Interviewer: The target is Proteasome assembly chaperone 3 from Ogataea, with this sequence: MSTTNIVKSVEPSFGAPFDIVLTLSKTKPLKENINTVPITVHISTEPNADLGCYVYSIVDTRTPSENPQIYQTLLNNASETLVDLGKRLGQLVSKKYLVPSYVSLSGQVSMQDFMGLIQETFALIEENWKINND

The starting minibinder is: SNAFIAMVKKEIKGMSIKQLEQFLQQVRNFMAAAKKAIAEGKGGSSALDALGDFDLEELEAFEKLIAEQLKKARKNQ

Designer: Every structure and outcome here is a computed prediction, unconfirmed by experiment.

Interviewer: The first candidate swaps binder Glu68 to Asp, in helix 4, where the glutamate has no steady target contact. Does it gain or lose predicted affinity?

Designer: Neither; predicted affinity is conserved, and the starting design remains the current lead. Aspartate keeps the negative charge on a shorter side chain and also stays clear of the target.

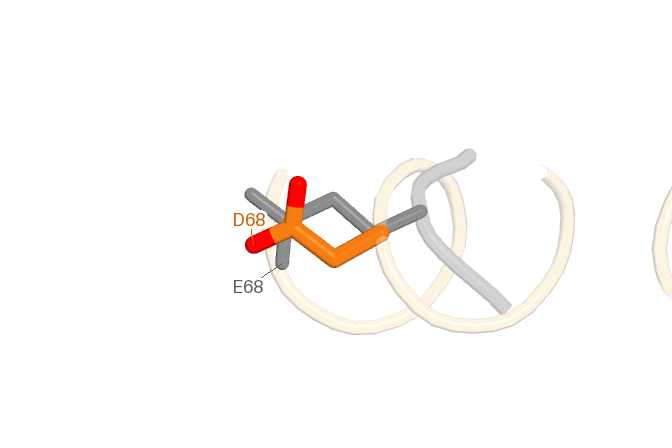
Binder Glu68 to Asp, with the old side chain gray and the new one orange; target residues, blue in these close-ups, are too distant to appear. Each close-up shows one of several predicted models, with close polar atoms joined by dashes; the description keeps to bonds found in a majority of the models.

Interviewer: Next is binder Ala39 to Arg, in helix 2, also off the interface. Does it outperform the current lead?

Designer: Yes, it is predicted to bind better, so Arg39 is carried forward. The arginine finds no steady partner on the target, leaving the gain unexplained by contacts.

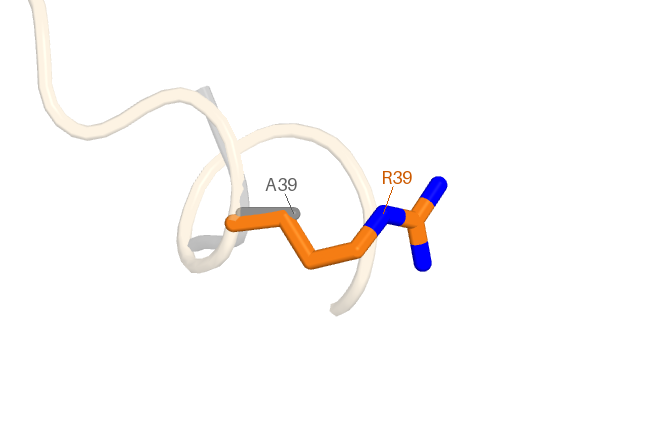
Binder Ala39 to Arg, with no target residue near enough to draw.

Interviewer: Binder Gly44, in a loop, grazes target Lys96. In which direction does Gly44 to Glu push binding?

Designer: Downward, in the prediction. The glutamate only brushes target Lys31. Glycine allows backbone shapes that other residues resist, so the loop may need that freedom.

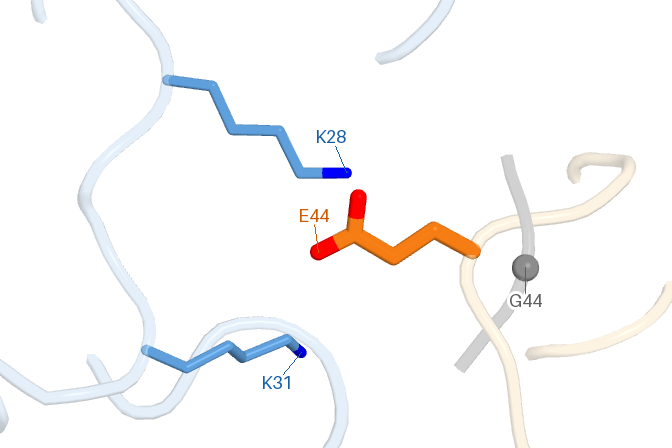
Binder Gly44 to Glu, with target Lys28 and Lys31.

Interviewer: Now take binder Phe4 to Trp with Ala47 to Met. Phe4, in helix 1, rests against target Asp84, Leu85, Arg88 and Met111. Ala47, in helix 3, meets target Phe122, Ala123 and Glu126. Is affinity gained or lost?

Designer: A great deal of predicted affinity is lost. The tryptophan trades target Asp84 for Phe114, and the methionine lies against target Gln119 instead of the alanine's partners. Helix 3 also loses packing against target Lys95 and Lys96, though contacts form elsewhere. The added bulk may shift the binder, but neither swap can be blamed alone.

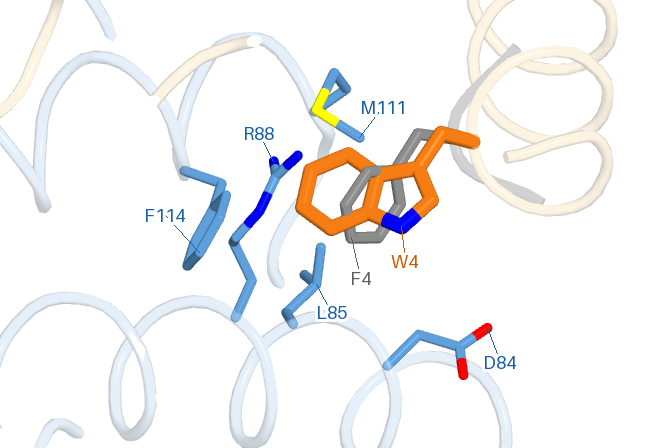
Binder Phe4 to Trp, with target Asp84, Leu85, Arg88, Met111 and Phe114.

Interviewer: What about binder Ser46 to Arg with Ala47 to Val? The loop serine makes a backbone hydrogen bond to target Lys96, and the alanine sits on that patch around target Phe122. Does the pair beat the current lead?

Designer: No, it is predicted to underperform. Neither new residue holds a steady target contact. Branched valine may fit poorly where alanine sits so close, though the arginine could equally be disturbing the loop.

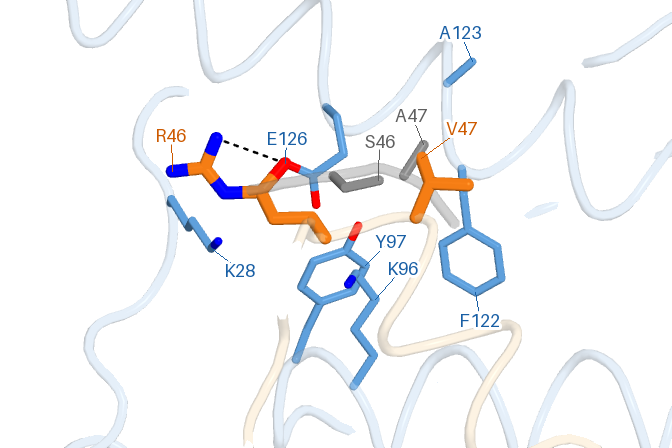
Binder Ser46 to Arg and Ala47 to Val, with target residues including Lys96, Phe122, Ala123 and Glu126.

Interviewer: Binder Asn29, in helix 2, just reaches target Phe14. Which way does Asn29 to Gln move binding?

Designer: Nowhere; predicted binding stays about level, and the swap is left behind. The longer glutamine settles against target Phe14, as does binder Gln25, but extra contact there apparently adds little.

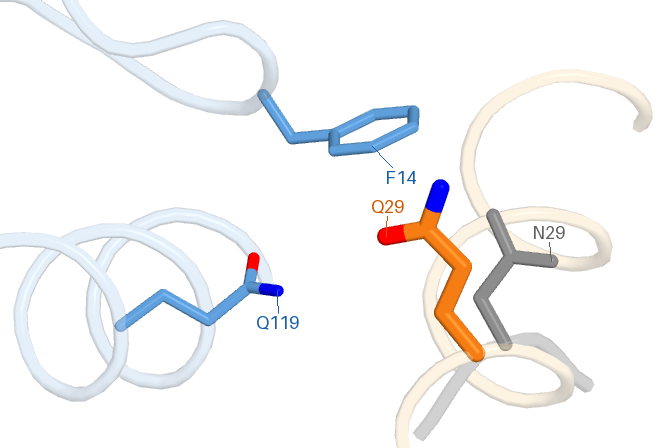
Binder Asn29 to Gln, with target Phe14 and Gln119.

Interviewer: Also in helix 2 come binder Phe23 to His and Gln26 to Val. Phe23 leans on target Gln112. Gln26 touches target Phe14 and hydrogen bonds to both the backbone and side chain of target Gln112. Does this candidate gain or lose affinity?

Designer: It loses predicted affinity heavily, and the binder can no longer be placed reliably on the target. Valine's side chain cannot make those hydrogen bonds, and histidine is more polar than phenylalanine. Either change could be responsible.

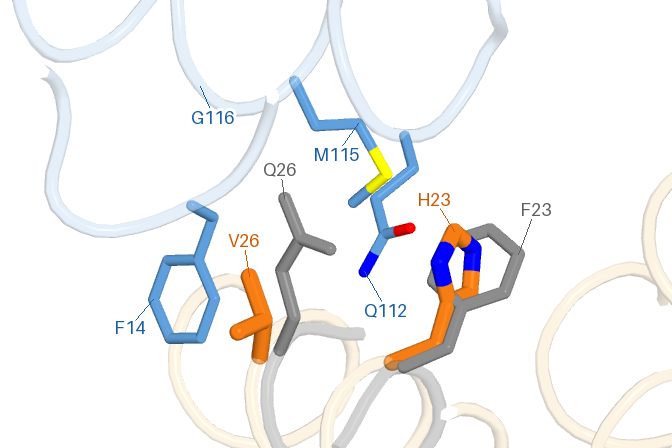
Binder Phe23 to His and Gln26 to Val, laid onto the earlier design's pose, with target Phe14, Gln112, Met115 and Gly116.

Interviewer: Consider binder Ile5 to Val with Leu59 to Ile. Ile5, in helix 1, has no steady target contact, while Leu59, in helix 4, skims target Met115. Does this outperform the current lead?

Designer: Yes, its modelled binding is better, and both swaps join Arg39. Neither new residue steadily touches the target. They might adjust how the binder's helices fit together, but the contacts don't explain the gain or show which swap matters.

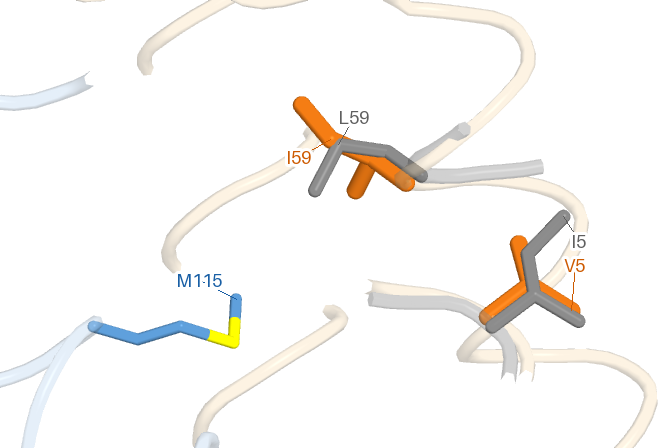
Binder Ile5 to Val and Leu59 to Ile, with target Met115.

Interviewer: Binder Ile17, in helix 2, lies outside the interface. Where does Ile17 to Lys push binding?

Designer: Predicted binding stays put, so the current lead keeps isoleucine. The lysine doesn't engage the target either, which is probably why the added charge is tolerated.

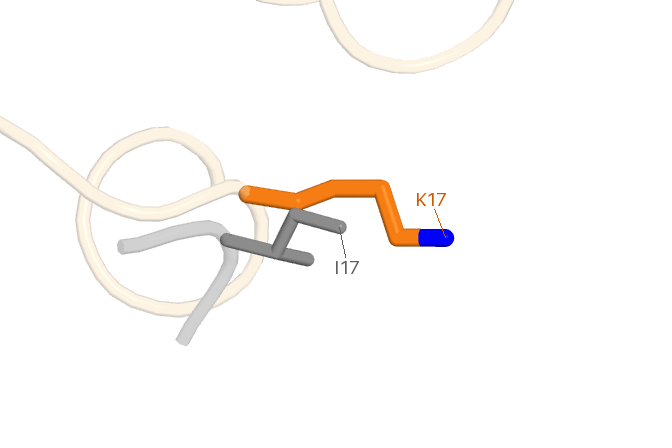
Binder Ile17 to Lys, with no target residue close enough to show.

Interviewer: Binder Phe30, in helix 2, lies across target Met115 and Gln119. Does Phe30 to Met gain or lose affinity?

Designer: The predicted loss is large. Methionine keeps target Met115 but lets go of Gln119. Binder Ser46 also loses its hydrogen bond to target Lys96, and binder Ala47 leaves target Phe122 and Glu126. The broad, rigid ring may help seat that neighboring stretch.

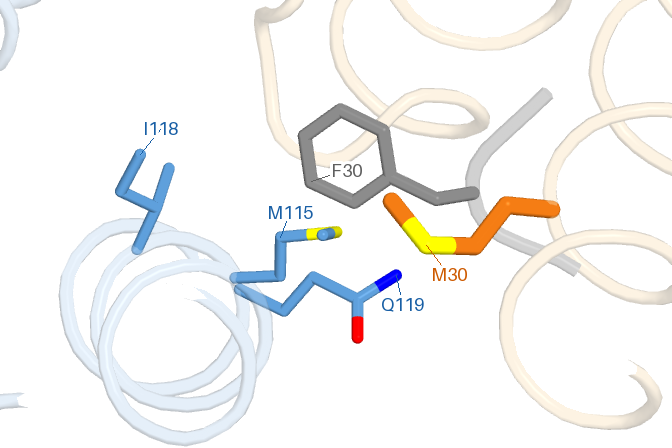
Binder Phe30 to Met, with target Met115, Ile118 and Gln119.

Interviewer: Another candidate pairs binder Val8 to Trp with Ala47 to Arg. Val8, in helix 1, touches target Met111, and the alanine meets target Phe122, Ala123 and Glu126. Does it do better than the current lead?

Designer: No, it is predicted to bind far worse, with no dependable arrangement of the complex. Both swaps put large side chains where small ones already reach the target, so crowding at either site is plausible.

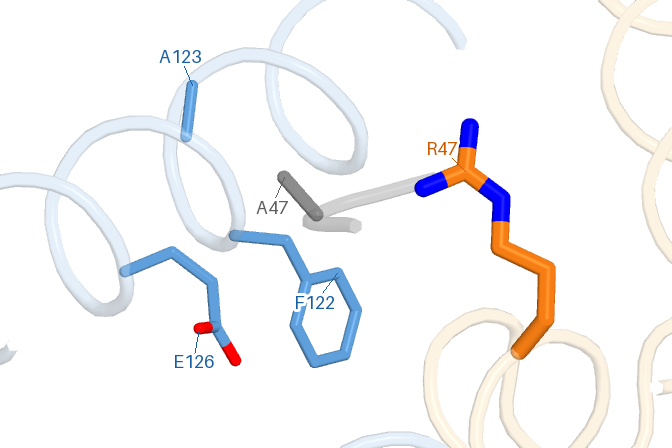
Binder Ala47 to Arg, laid onto the earlier design's pose, with target Phe122, Ala123 and Glu126.

Interviewer: Binder Phe23 to Asn, on its own, replaces the ring resting on target Gln112. In which direction does binding go?

Designer: Steeply downward, in the prediction, and the binder's placement becomes uncertain. This shows that position 23 matters by itself. A need for a large nonpolar side chain would fit both this result and the histidine candidate.

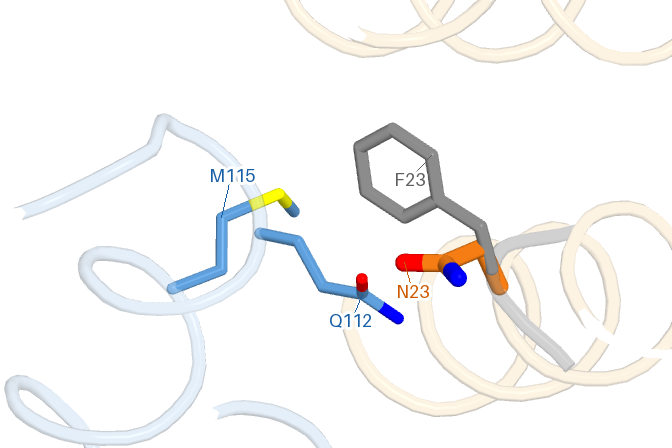
Binder Phe23 to Asn, laid onto the earlier design's pose, with target Gln112 and Met115.

Interviewer: Binder Met31, in helix 2, makes no lasting target contact. Does Met31 to Ile gain or lose affinity?

Designer: It loses predicted affinity. Isoleucine stays off the target too, yet binder Ser46 loses its bond to target Lys96, and binder Asp53 parts from target Lys95. Branching near the backbone may alter the binder's own packing enough to move them.

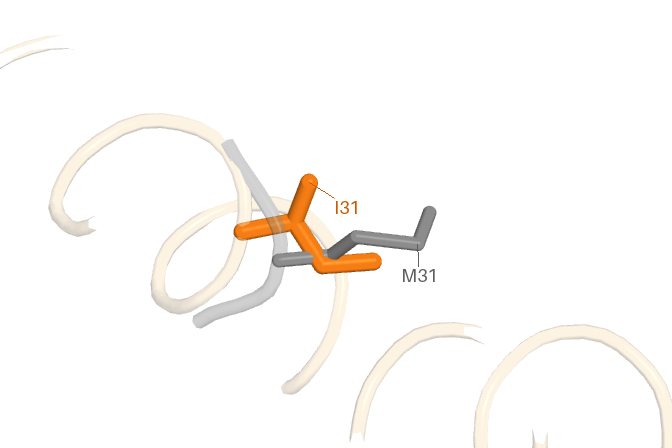
Binder Met31 to Ile, with no target residue within drawing range.

Interviewer: Binder Lys42, in a loop, lightly touches target Lys95. Does Lys42 to Gly outperform the current lead?

Designer: No, they are predicted to perform alike, and the lysine stays. Glycine gives up that glancing contact, which seems to contribute little.

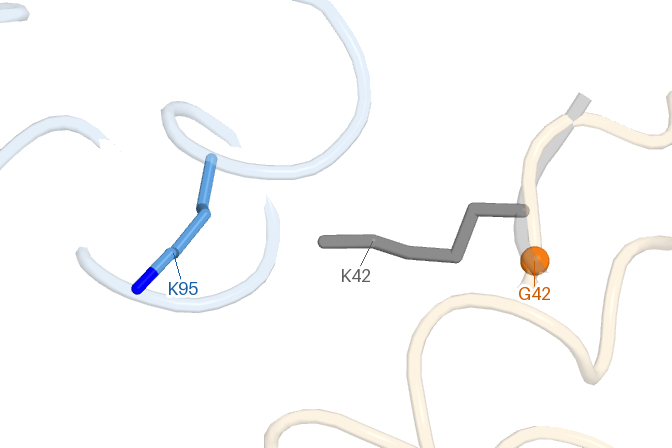
Binder Lys42 to Gly, with target Lys95.

Interviewer: Binder Phe4 to Ala changes the helix 1 residue nestled among target Asp84, Leu85, Arg88 and Met111. Which way does that push binding?

Designer: Predicted binding falls sharply. Alanine scarcely reaches target Arg88 and Met111, and binder Leu48 and Asp53 lose their respective contacts with target Gln119 and Lys95. The ring probably fills a hollow that alanine leaves empty. The tryptophan candidate is consistent with an upper size limit too, though it carries a second swap.

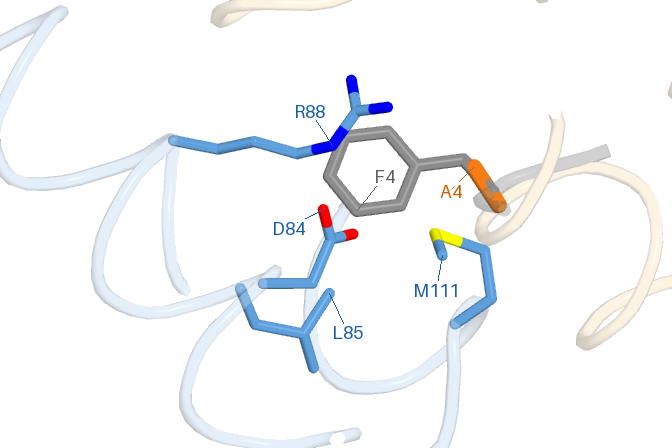
Binder Phe4 to Ala, with target Asp84, Leu85, Arg88 and Met111.

Interviewer: Binder Leu48, in helix 3, sits against target Gln119. Does Leu48 to Asp gain or lose affinity?

Designer: It gains predicted affinity and becomes the current lead. Aspartate hydrogen bonds to target Gln119, and binder Leu51 now rests against that same glutamine. Binder Phe54 also gains a backbone hydrogen bond to target Arg88. Glutamine's amide can donate a hydrogen bond, so an acceptor likely suits this spot better than leucine does.

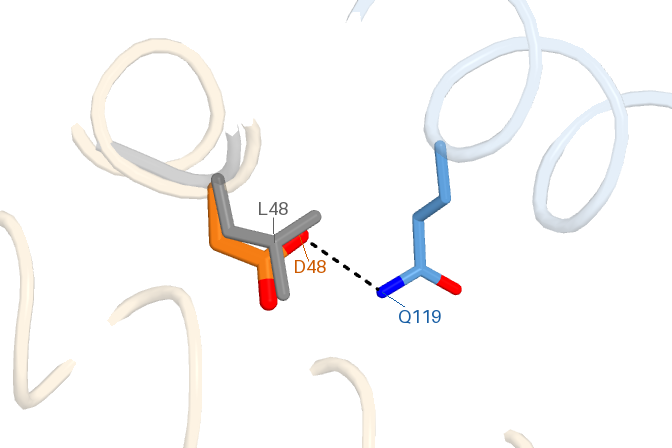
Binder Leu48 to Asp, with target Gln119.

Interviewer: With Asp48 in place, binder Phe30 to Leu changes the residue spanning target Met115 and Gln119. Does it beat the current lead?

Designer: No, its predicted binding is much weaker. Like methionine, leucine retains only target Met115. Contacts appear elsewhere, but binder Ser46 again loses target Lys96, and binder Ala47 leaves target Phe122 and Ala123. Two nonpolar replacements behaving alike suggest that the ring's shape matters beyond its hydrophobicity.

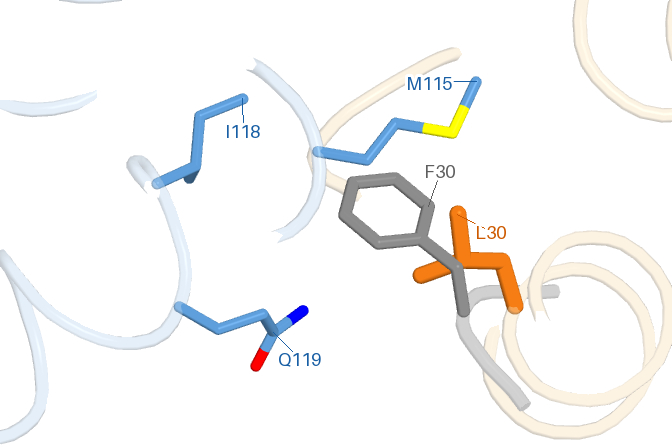
Binder Phe30 to Leu, with target Met115, Ile118 and Gln119.

Interviewer: Binder Gly44 to Glu now comes with Glu58 to Tyr. The loop glycine grazes target Lys28 and Lys96, and Glu58, in helix 4, forms a salt bridge with target Arg88. Is affinity gained or lost?

Designer: Predicted affinity drops greatly. Neither new residue holds on to the target. Binder Ala47 comes away from target Phe122 and Ala123, and binder Asp48 loses its bond to target Gln119. Losing the salt bridge may contribute, but Gly44 to Glu is unfavorable alone in an earlier design, so the tyrosine's share is unclear.

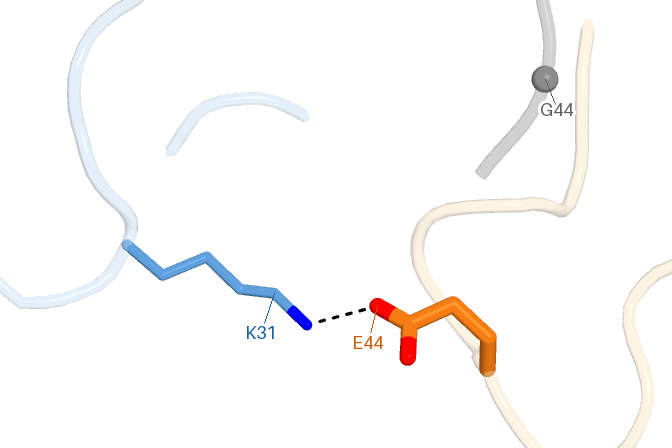
Binder Gly44 to Glu, with the old binder laid onto the new pose, beside target Lys31.

Interviewer: Take binder Glu11 to Ile with Asp53 to Trp. Glu11, in helix 1, contacts target Ser110 and Met111 and hydrogen bonds to the latter's backbone. Binder Asp53, in helix 3, rests against target Lys95. Where does the pair push binding?

Designer: Far downward, by prediction, with no trustworthy placement of the binder. Isoleucine's side chain cannot accept that hydrogen bond, and tryptophan needs much more room than aspartate. Either or both could explain it.

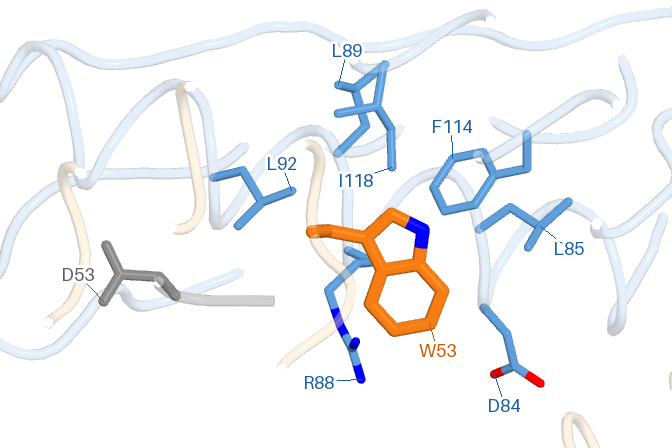
Binder Asp53 to Trp, laid onto the earlier design's pose, with target residues including Leu85, Arg88, Leu92, Phe114 and Ile118.

Interviewer: Which design comes out best overall?

Designer: The one carrying Ile5 to Val, Ala39 to Arg, Leu48 to Asp and Leu59 to Ile. It is predicted to bind far better than the start, with a confidently modelled interface. Its sequence is: SNAFVAMVKKEIKGMSIKQLEQFLQQVRNFMAAAKKAIREGKGGSSADDALGDFDLEEIEAFEKLIAEQLKKARKNQ

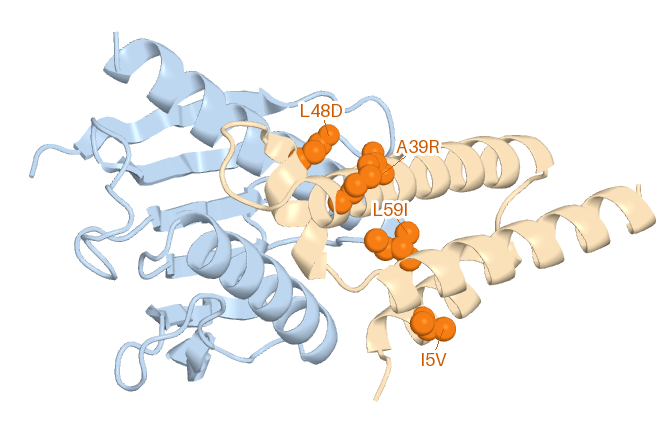
The whole final complex, with the target pale blue, the binder pale orange and the side chains that differ from the start as orange spheres.

Interviewer: What does this target want from a binder?

Designer: The predictions favor phenylalanine at binder positions 4, 23 and 30. The first sits among target Leu85, Arg88 and Met111, the second against target Gln112, and the third across target Met115 and Gln119. Single swaps at each bring large predicted losses.

Around these rings, the predictions favor well-matched polar groups, most clearly a hydrogen bond acceptor at binder position 48 for target Gln119. They also lean toward keeping binder Glu11 for the backbone of target Met111, binder Gln26 for target Gln112, binder Glu58 for target Arg88, and small binder Ala47 against target Phe122, though that evidence comes from paired swaps.

The changes to avoid, on these predictions, are shrinking the rings, enlarging binder position 47, and putting glutamate at 44 or isoleucine at 31. Several weaker candidates loosen helix 3 and its preceding loop from target Lys95, Lys96 or Phe122, so the predictions favor keeping that stretch seated, even when the swap lies elsewhere.